# Nanobody design against a DUF4242 domain-containing protein from Rhodobacterales

Target sequence: MKHWLAIHTYSNNETKREWQSPPESGPSTDEEFIRIGTFKNAKCLQQWMGTEDFFFCHWKAETEDDIYQALKELGSDMTLQTVVYESHRFVSAYKLTGEEIAYPPFKPLSE

Starting nanobody (VHH): EVQLVESGGGLVQAGGSLRLSCVASGIVSRVNYRAWYRQPPGNERDWVATIQESKKNHADSVKGRFTVSRDNAKNTLYLQMNSLEPEDTATYYCWDYYLWIWGQGTLVTVSS

In silico complex, binder last:
């Protein structure tokens, strides 16, 4: 399983308001939220939502297509445009393992 | 204490139609975020369709033939299945994303 940073961009003001407002019957706790983000081949581990036109999620999955399939099952692909980036290093104060820090393979700067 | 109960399965000939229902027992004010899954004989459970609020998604294999819907007044989720094919033979399960529970399933058999 690899780590991925997902950037989710709202499709329009209506969907932004929907995502940034408490739903009448949606999840109310972090436990309920994480349950919703758990799938056969992908799991949402963290979310960072501010007031901008986008938000971030941390996913664990083997491939980016596993994440897109999860978003389709959620119905989120109708309200968000998503781009994912593989993250080769995961370090969190909330989950210290004592393992050595991973280093991504070198890639030259894009033109 | 909440249970999901599927119904409406049965034997149908290819090209036929069925409508499945999933009712939540107990005090549930809305059917908000539910899905249909199916398990063909000897295979893993596969996603079929999801409904969240007014938004619906369907697996590519059933798109255009199956439609998920709900009736909040009856706390009921539906799956309208048209143009059934033998490959649609499976036990169909209702799933609730918030309660994290499955129903017991309803068997659909499509004969050629």
């Amino acid at each position: 399983m690899k780590h991925w940073l997902a950037i989710h961009t709202y499709s329009n003001n209506e969907t932004k308001r929907e995502w940034q407002s408490p739903p009448e019957s949606g999840p109310s706790t972090d436990e309920e939220f994480i349950r919703i983000g758990t799938f056969k081949n992908a799991k949402c581990l963290q979310q960072w939502m501010g007031t901008e036109d986008f938000f971030f999620c941390h996913w664990k999955a083997e491939t980016e297509d596993d994440i897109y399939q999860a978003l389709k099952e959620l119905g989120s692909d109708m309200t968000l445009q998503t781009v994912v980036y593989e993250s080769h290093r995961f370090v969190s104060a909330y989950k210290l393992t004592g393992e050595e820090i991973a280093y991504p393979p070198f890639k030259p700067l894009s033109e | 204490e909440v249970q999901l109960v599927e119904s409406g399965g049965g034997l149908v000939q290819a090209g036929g139609s069925l409508r499945l229902s999933c009712v939540a027992s107990g005090i549930v004010s809305r059917v908000n975020y539910r899905a249909w899954y199916r398990q063909p004989p000897g295979n893993e459970r596969d996603w079929v369709a999801t409904i969240q609020e007014s938004k619906k998604n369907h697996a590519d294999s059933v798109k255009g033939r199956f439609t998920v819907s709900r009736d909040n007044a009856k706390n009921t989720l539906y799956l309208q299945m048209n143009s059934l094919e033998p490959e649609d033979t499976a036990t169909y399960y209702c799933w609730d994303y918030y309660l994290w529970i499955w129903g017991q399933g309803t068997l659909v058999t499509v004969s050629s």

The site on the target combines a loop running from Pro23 to Pro27, a helical stretch with Glu32, Arg35 and Ile36, and another with Lys72, Glu73 and Leu74. Thr38, Phe39 and Lys40 follow Ile36 in a loop, and Glu18 lies in a further helical segment. The starting nanobody covers this surface with all its CDRs and part of its framework, whose Glu44 and Asp60 form salt bridges with target Lys40 and Lys72.

Every structure and outcome here comes from computational prediction, and none has been tested experimentally. Residues are numbered sequentially along each chain, not by an antibody scheme. Substitutions are always in the binder, and each trial is built on the running best and compared with it.

## CDR3 and the surface around Ile36

Trial 1, Tyr97Met in CDR3, leaves predicted affinity about the same. Tyr97 only grazes target Ile36, Phe39 and Glu73, whereas the flexible methionine packs against target Leu74. Binder Tyr33 gains packing on target Gly26 and Pro27 but loses its hydrogen bond to the Leu74 backbone. These gains and losses may cancel, and the starting design remains the running best.

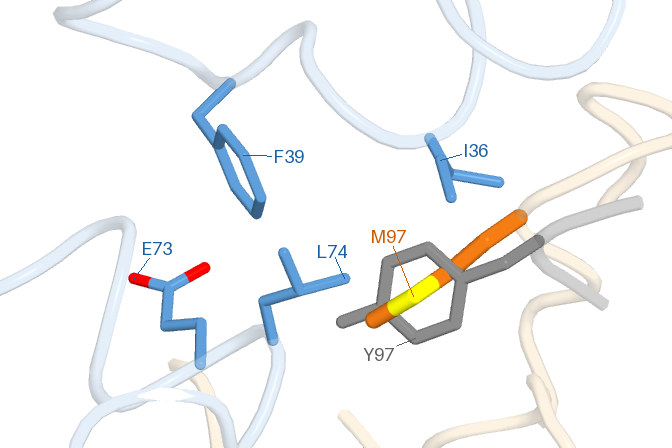
Tyr97Met beside target Ile36, Phe39, Glu73 and Leu74, with the old side chain in gray, the new one in orange and target residues in blue. Dashes in these pictures mark polar contacts in a single prediction; the text follows the consensus of the predictions, so the two can differ.

Trial 2 combines Arg30Lys in CDR1 with Tyr98Val and Trp100Gln in CDR3, and is predicted to strengthen binding. Arg30 packs on target Ser25, which the lysine hardly reaches. Tyr98 spans target Ser25, Gly26, Pro27 and Ile36, while the compact valine keeps Ile36 and hydrogen bonds to target Arg35 through its backbone. Trp100 rests on target Arg35 and Thr38, and the glutamine stays against Arg35 while adding a hydrogen bond to its backbone.

Elsewhere, binder Val31 and Glu53 settle onto target Gly26 and Ser25, respectively. The target's Leu74 backbone gains a hydrogen bond from binder Gln52 and loses the one from Tyr33, and binder Asn57 gives up its bond to the target's Lys72 backbone. Smaller CDR3 side chains may let the nanobody seat itself differently, although no single substitution can be credited. All three are carried forward in the new running best.

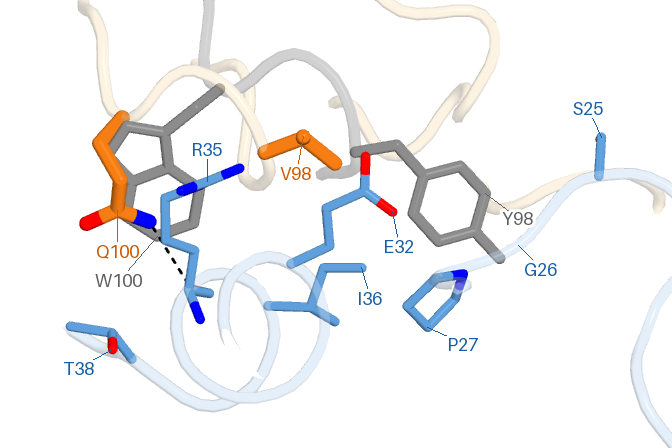
Tyr98Val and Trp100Gln with target Ser25 to Pro27, Glu32, Arg35, Ile36 and Thr38.

## CDR1 and CDR2, from Ser25 to Leu74

Trial 3, Asn32Tyr in CDR1, scores below the running best. The asparagine has no stable contact with the target in this design, while the tyrosine packs on target Ser25, and binder Tyr33 adds contact with target Pro27. However, binder Asn57 loses a hydrogen bond to the backbone of target Glu73. A large ring against a small polar residue may offer too little to offset that loss, and Asn32 stays.

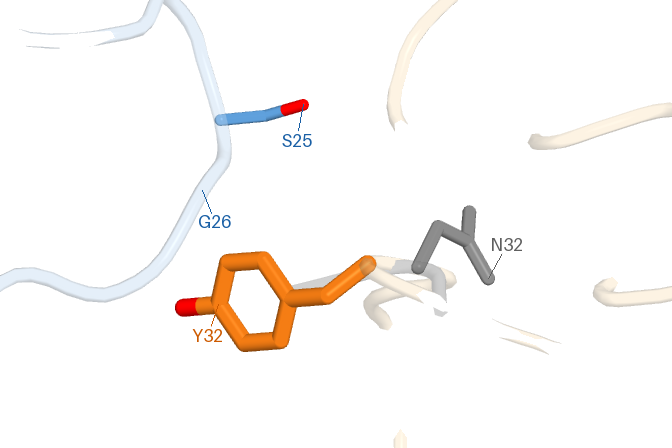
Asn32Tyr next to target Ser25 and Gly26.

In trial 4, Gln52Tyr in CDR2 gives a higher predicted affinity. The glutamine hydrogen bonds to the backbone of target Leu74, and the tyrosine both keeps such a bond and packs against the leucine. This probably explains the gain, since tyrosine pairs a hydroxyl for the polar backbone with a ring for the nonpolar residue.

Nearby, binder Asn57 moves its hydrogen bond from the backbone of target Glu73 to that of Lys72. Binder Glu53 trades its packing on target Ser25 and its bond to the Gly26 backbone for packing on Gly26. The design with Tyr52 becomes the running best.

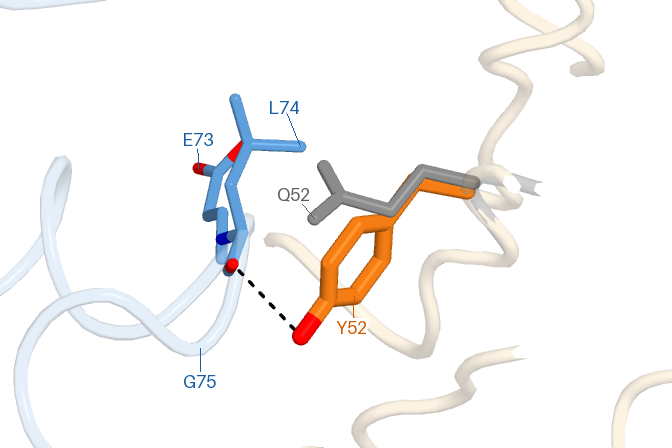
Gln52Tyr with target Glu73, Leu74 and Gly75.

Trial 5 makes Val31Ser and Asn32Leu in CDR1 together with Thr50Tyr in CDR2, and scores far below the running best. Beforehand, Val31 packs on target Gly26 and Pro27, Asn32 brushes target Ser25, and Thr50 lies lightly against target Glu73 and Leu74. The variant has no reliable modelled pose, so its contacts are unknown. Serine could deprive the proline of a nonpolar partner, or tyrosine could crowd the helix, but the effects cannot be separated. The running best is unchanged.

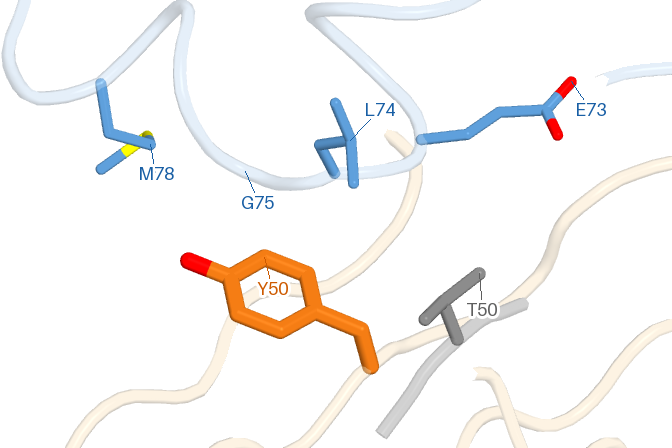
Thr50Tyr with target Glu73, Leu74, Gly75 and Met78.

With Lys30Glu in CDR1 and Glu53Thr and Asn57Tyr in CDR2, trial 6 has a much lower predicted affinity. In the running best, Lys30 just reaches target Ser25, Glu53 packs on target Gly26, and Asn57 bonds to the backbone of target Lys72. The substitutions reverse one charge, remove another and put a ring in place of a small amide. No dependable placement emerges to show which matters, and none is kept.

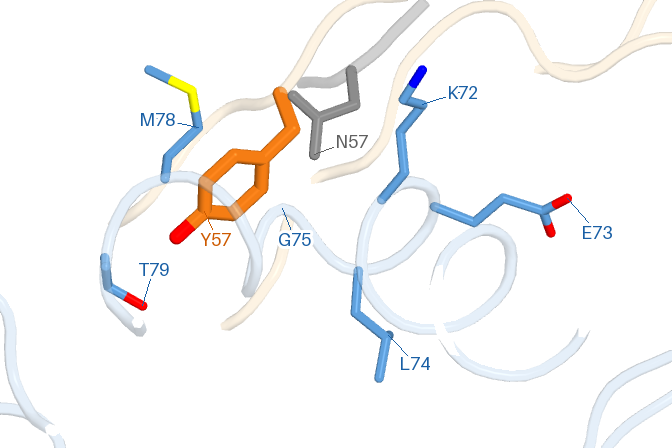
Asn57Tyr with target Lys72 to Gly75, Met78 and Thr79.

Trial 7, made up of Ser29Ala, Val31Leu and Thr50Trp, is predicted to weaken binding greatly. Ser29, in CDR1, has only a marginal contact with target Glu32, while Val31 sits on the target's Gly26 and Pro27 and Thr50 skims its Glu73 and Leu74. The new complex cannot be modelled with confidence. As in trial 5, an aromatic at position 50 may be too bulky, but both trials also change Val31. The substitutions are discarded.

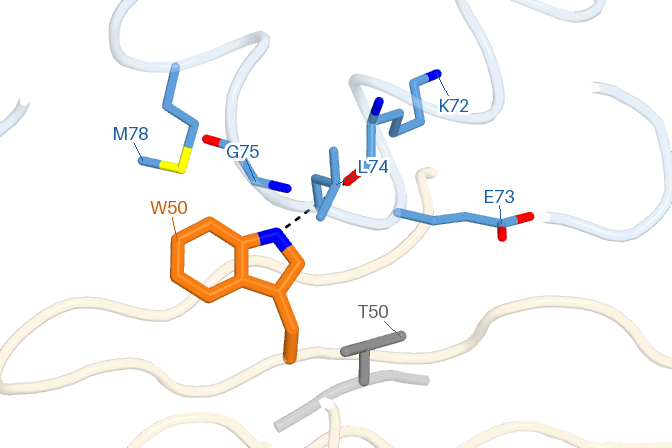
Thr50Trp with target Lys72 to Gly75 and Met78.

Trial 8 brings together Asn32Leu, Glu53Val and Asn57Asp, and falls far below the running best in predicted affinity. The original residues contact target Ser25 (faintly), Gly26 and the Lys72 backbone, respectively, and the variant's pose is too uncertain to read. Aspartate resembles asparagine in shape but normally cannot donate a side-chain hydrogen bond, and here it would add negative charge near target Glu73 and Asp77. That is a possible cause only, and the running best stands.

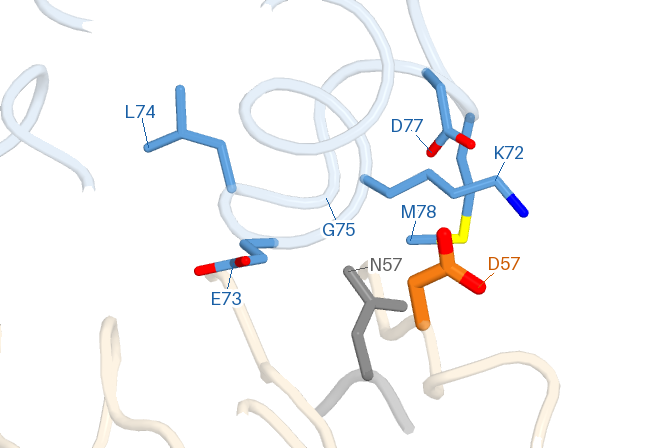
Asn57Asp with target Lys72 to Gly75, Asp77 and Met78.

## Side chains facing Ile36 and the Lys72 helix

In trial 9, Asn57Ser, Tyr97Val and Val98Ala together score far below the running best. Serine preserves the hydrogen bond to the target's Lys72 backbone. Tyr97, however, is by now well engaged, packing on target Ile36, Phe39 and Leu74 and hydrogen bonding to Glu73, and valine retains only Ile36. Ala98 lacks the packing of Val98 on target Ile36, though its backbone bonds to target Arg35.

Binder Val31 also leaves target Gly26 and Pro27 for Glu32, binder Glu53 gains contact with target Pro23, and Tyr52 loses its bond to the target's Leu74 backbone. Thinner packing around Ile36 plausibly contributes to the drop. Nothing is carried forward.

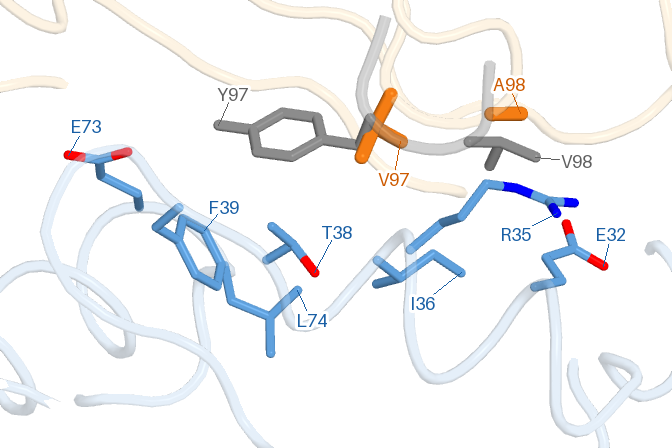
Tyr97Val and Val98Ala with target Glu32, Arg35, Ile36, Thr38, Phe39, Glu73 and Leu74.

Trial 10 joins Ser29Gln and Asn32Leu to Asn57Ser, and predicted affinity is much lower. Gln29 loses the slight contact of serine with target Glu32, Leu32 grazes target Ser25 as asparagine does, and Ser57 again bonds to the target's Lys72 backbone. The larger changes lie elsewhere: binder Tyr52 loses both its hydrogen bond and its packing at target Leu74, and Val31 leaves target Pro27. New contacts with target Pro23, Glu32 and Thr79 apparently do not compensate, and the variant is set aside.

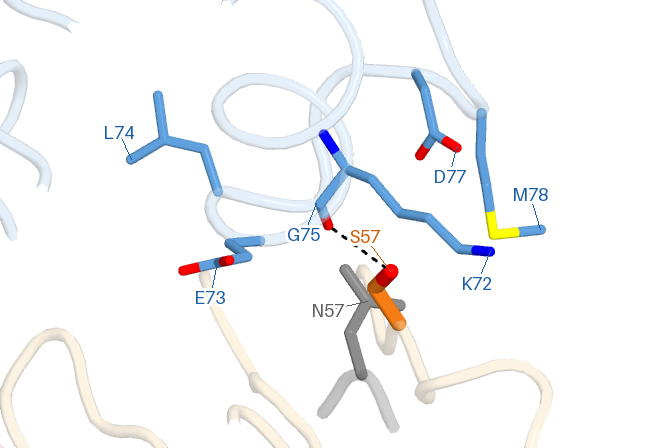
Asn57Ser with target Lys72 to Gly75, Asp77 and Met78.

Trial 11 applies Tyr97Met to the current running best and is predicted to weaken binding sharply. Methionine packs only on target Ile36, giving up the tyrosine's packing on Phe39 and Leu74 and its hydrogen bond to Glu73. Binder Val31 comes off target Gly26 and Pro27, and Tyr52 loses its bond to the target's Leu74 backbone.

The same substitution is neutral in trial 1, where Tyr97 is hardly in contact. Its cost therefore seems to depend on how closely the rest of the design seats the ring against the target. Tyr97 is retained.

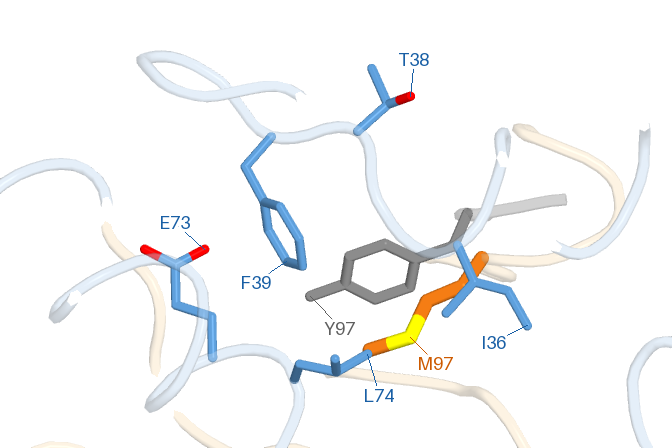
Tyr97Met with target Ile36, Thr38, Phe39, Glu73 and Leu74.

## CDR1 and CDR2 at the Gly26 loop and neighboring helices

Trial 12, Arg34Met in CDR1, lowers predicted affinity. Neither side chain makes a lasting contact with the target, so direct contacts do not explain the result. Binder Arg45 and Val98 gain hydrogen bonds from their backbones to target Lys40 and Arg35, while Val31 and Glu53 lose their packing on target Pro27 and Gly26. The arginine may help position the binder's loops, and it stays.

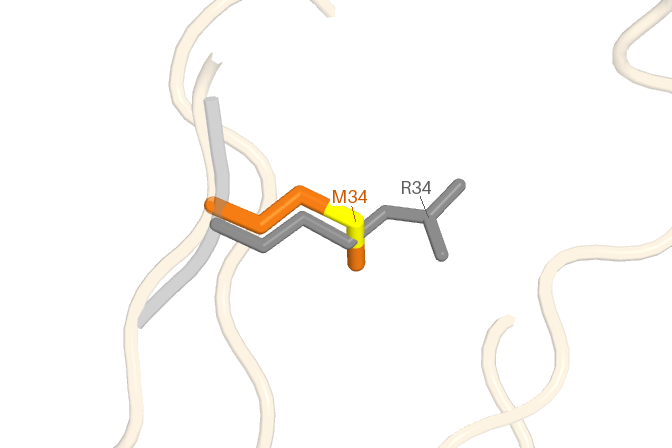
Arg34Met, with no target residue close enough to be drawn.

Ser29Thr, Lys30Gly and Asn57Asp make up trial 13, which scores far below the running best. Ser29 and Lys30 only brush target Glu32 and Ser25, while Asn57 supplies the bond to the target's Lys72 backbone. The variant yields no trustworthy pose. It shares Asp57 with trial 8, but glycine could also loosen CDR1, so the cause remains open. None of these substitutions is adopted.

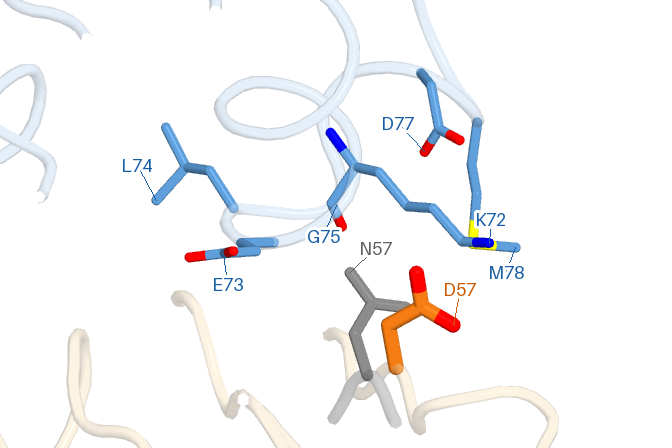
Asn57Asp beside target Lys72 to Gly75, Asp77 and Met78.

Trial 14 combines Tyr33Phe, Glu53Asp and Asn57Lys, with a large fall in predicted affinity. Tyr33 in CDR1 reaches across target Gly26, Pro27, Ile36 and Leu74, whereas phenylalanine keeps only Ile36. Asp53 exchanges packing on target Gly26 for hydrogen bonds to Ser25 and its backbone. Lys57 replaces the bond to the target's Lys72 backbone with packing on Lys72 and Gly75 and a salt bridge to Asp77.

Such exposed polar contacts compete with water and may be worth less than the lost packing, though no one substitution can be blamed. The running best is kept.

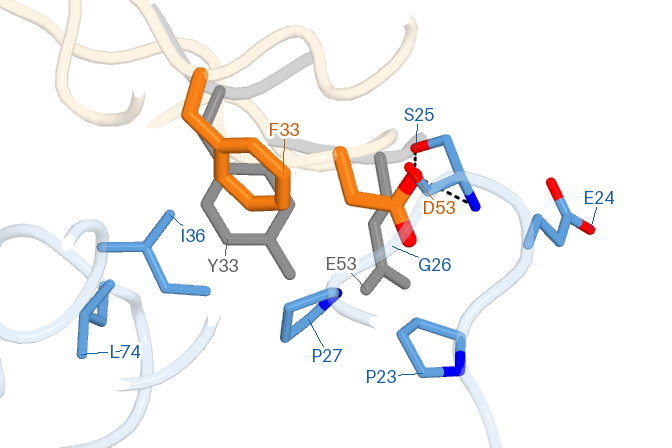
Tyr33Phe and Glu53Asp with target Pro23 to Pro27, Ile36 and Leu74.

In trial 15, Asn57Leu alone is predicted to weaken binding substantially. Leucine packs on target Leu74 and Gly75, but its side chain cannot reproduce the hydrogen bond to the Lys72 backbone. Binder Arg45 gains a bond from its backbone to target Lys40, while Val31 loses target Gly26 and Pro27 and Tyr52 loses its bond to the target's Leu74 backbone.

Asparagine's particular size and polarity may hold CDR2 in place. The Lys72 bond alone does not guarantee a good score, since both Ser57 variants keep it, albeit alongside other substitutions. Asn57 remains.

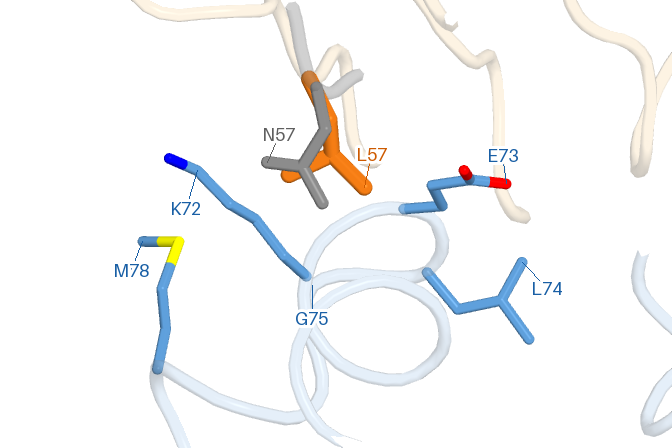
Asn57Leu with target Lys72 to Gly75 and Met78.

Trial 16, Glu53Lys, scores far below the running best. Glutamate packs on target Gly26, whereas lysine hydrogen bonds to the backbone of target Glu18, and the nanobody shifts on the target. Binder Asn32, Lys55 and Asn57 pick up contacts with target Ser25, Thr79 and Asp77, respectively. Val31 loses target Gly26 and Pro27, and Tyr52 loses its bond to the target's Leu74 backbone. The long, positive side chain seems to favor a poorer overall fit, and it is not kept.

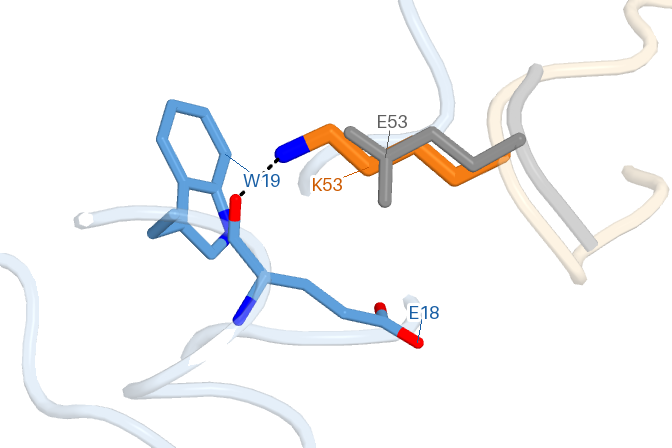
Glu53Lys with target Glu18 and Trp19, with the old binder laid onto the new pose.

## What the predictions favor at this site

The best design overall comes from trial 4 and carries Arg30Lys, Gln52Tyr, Tyr98Val and Trp100Gln. Its predicted affinity is far higher than that of the starting nanobody, and its interface is modelled with moderate confidence.

Final sequence: EVQLVESGGGLVQAGGSLRLSCVASGIVSKVNYRAWYRQPPGNERDWVATIYESKKNHADSVKGRFTVSRDNAKNTLYLQMNSLEPEDTATYYCWDYVLQIWGQGTLVTVSS

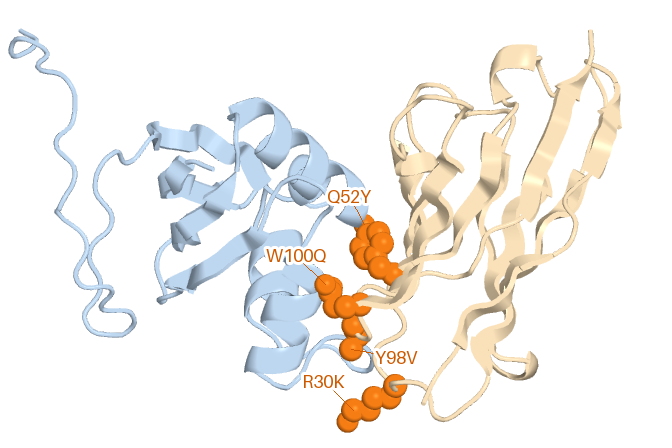
The whole final complex, with the target in pale blue, the binder in pale orange and side chains that differ from the start as orange spheres.

The predictions favor tyrosines around the target's nonpolar Ile36, Phe39 and Leu74. Binder Tyr52 and Tyr97 each combine packing with a hydrogen bond, to the target's Leu74 backbone and to Glu73 respectively, and both are supported by single substitutions. Binder Tyr33 links this patch to target Gly26 and Pro27, where Val31 supplies compact nonpolar packing and Glu53 rests on the glycine. Near target Arg35 and Ile36, a small hydrophobic Val98 and a polar Gln100 are favored, though only as a set with Lys30.

Around the edge, the small amide of binder Asn57 meets the target's Lys72 backbone. Binder Glu44, Lys55 and Asp60 complement the charges of target Lys40, Glu18 and Lys72, while Tyr37 bonds to target Glu73 and Trp47 packs on Lys72 and Glu73. These charge and framework positions are never varied, so their importance is untested.

In this design, the predictions argue against tyrosine at binder position 32, methionine at 34 or 97, lysine at 53 and leucine at 57, and more tentatively against large aromatics at 50. Above all, they disfavor gaining a peripheral contact at the expense of Val31 on the target's Gly26 and Pro27 or of the Tyr52 hydrogen bond to its Leu74 backbone, losses that recur among the weakest-scoring variants.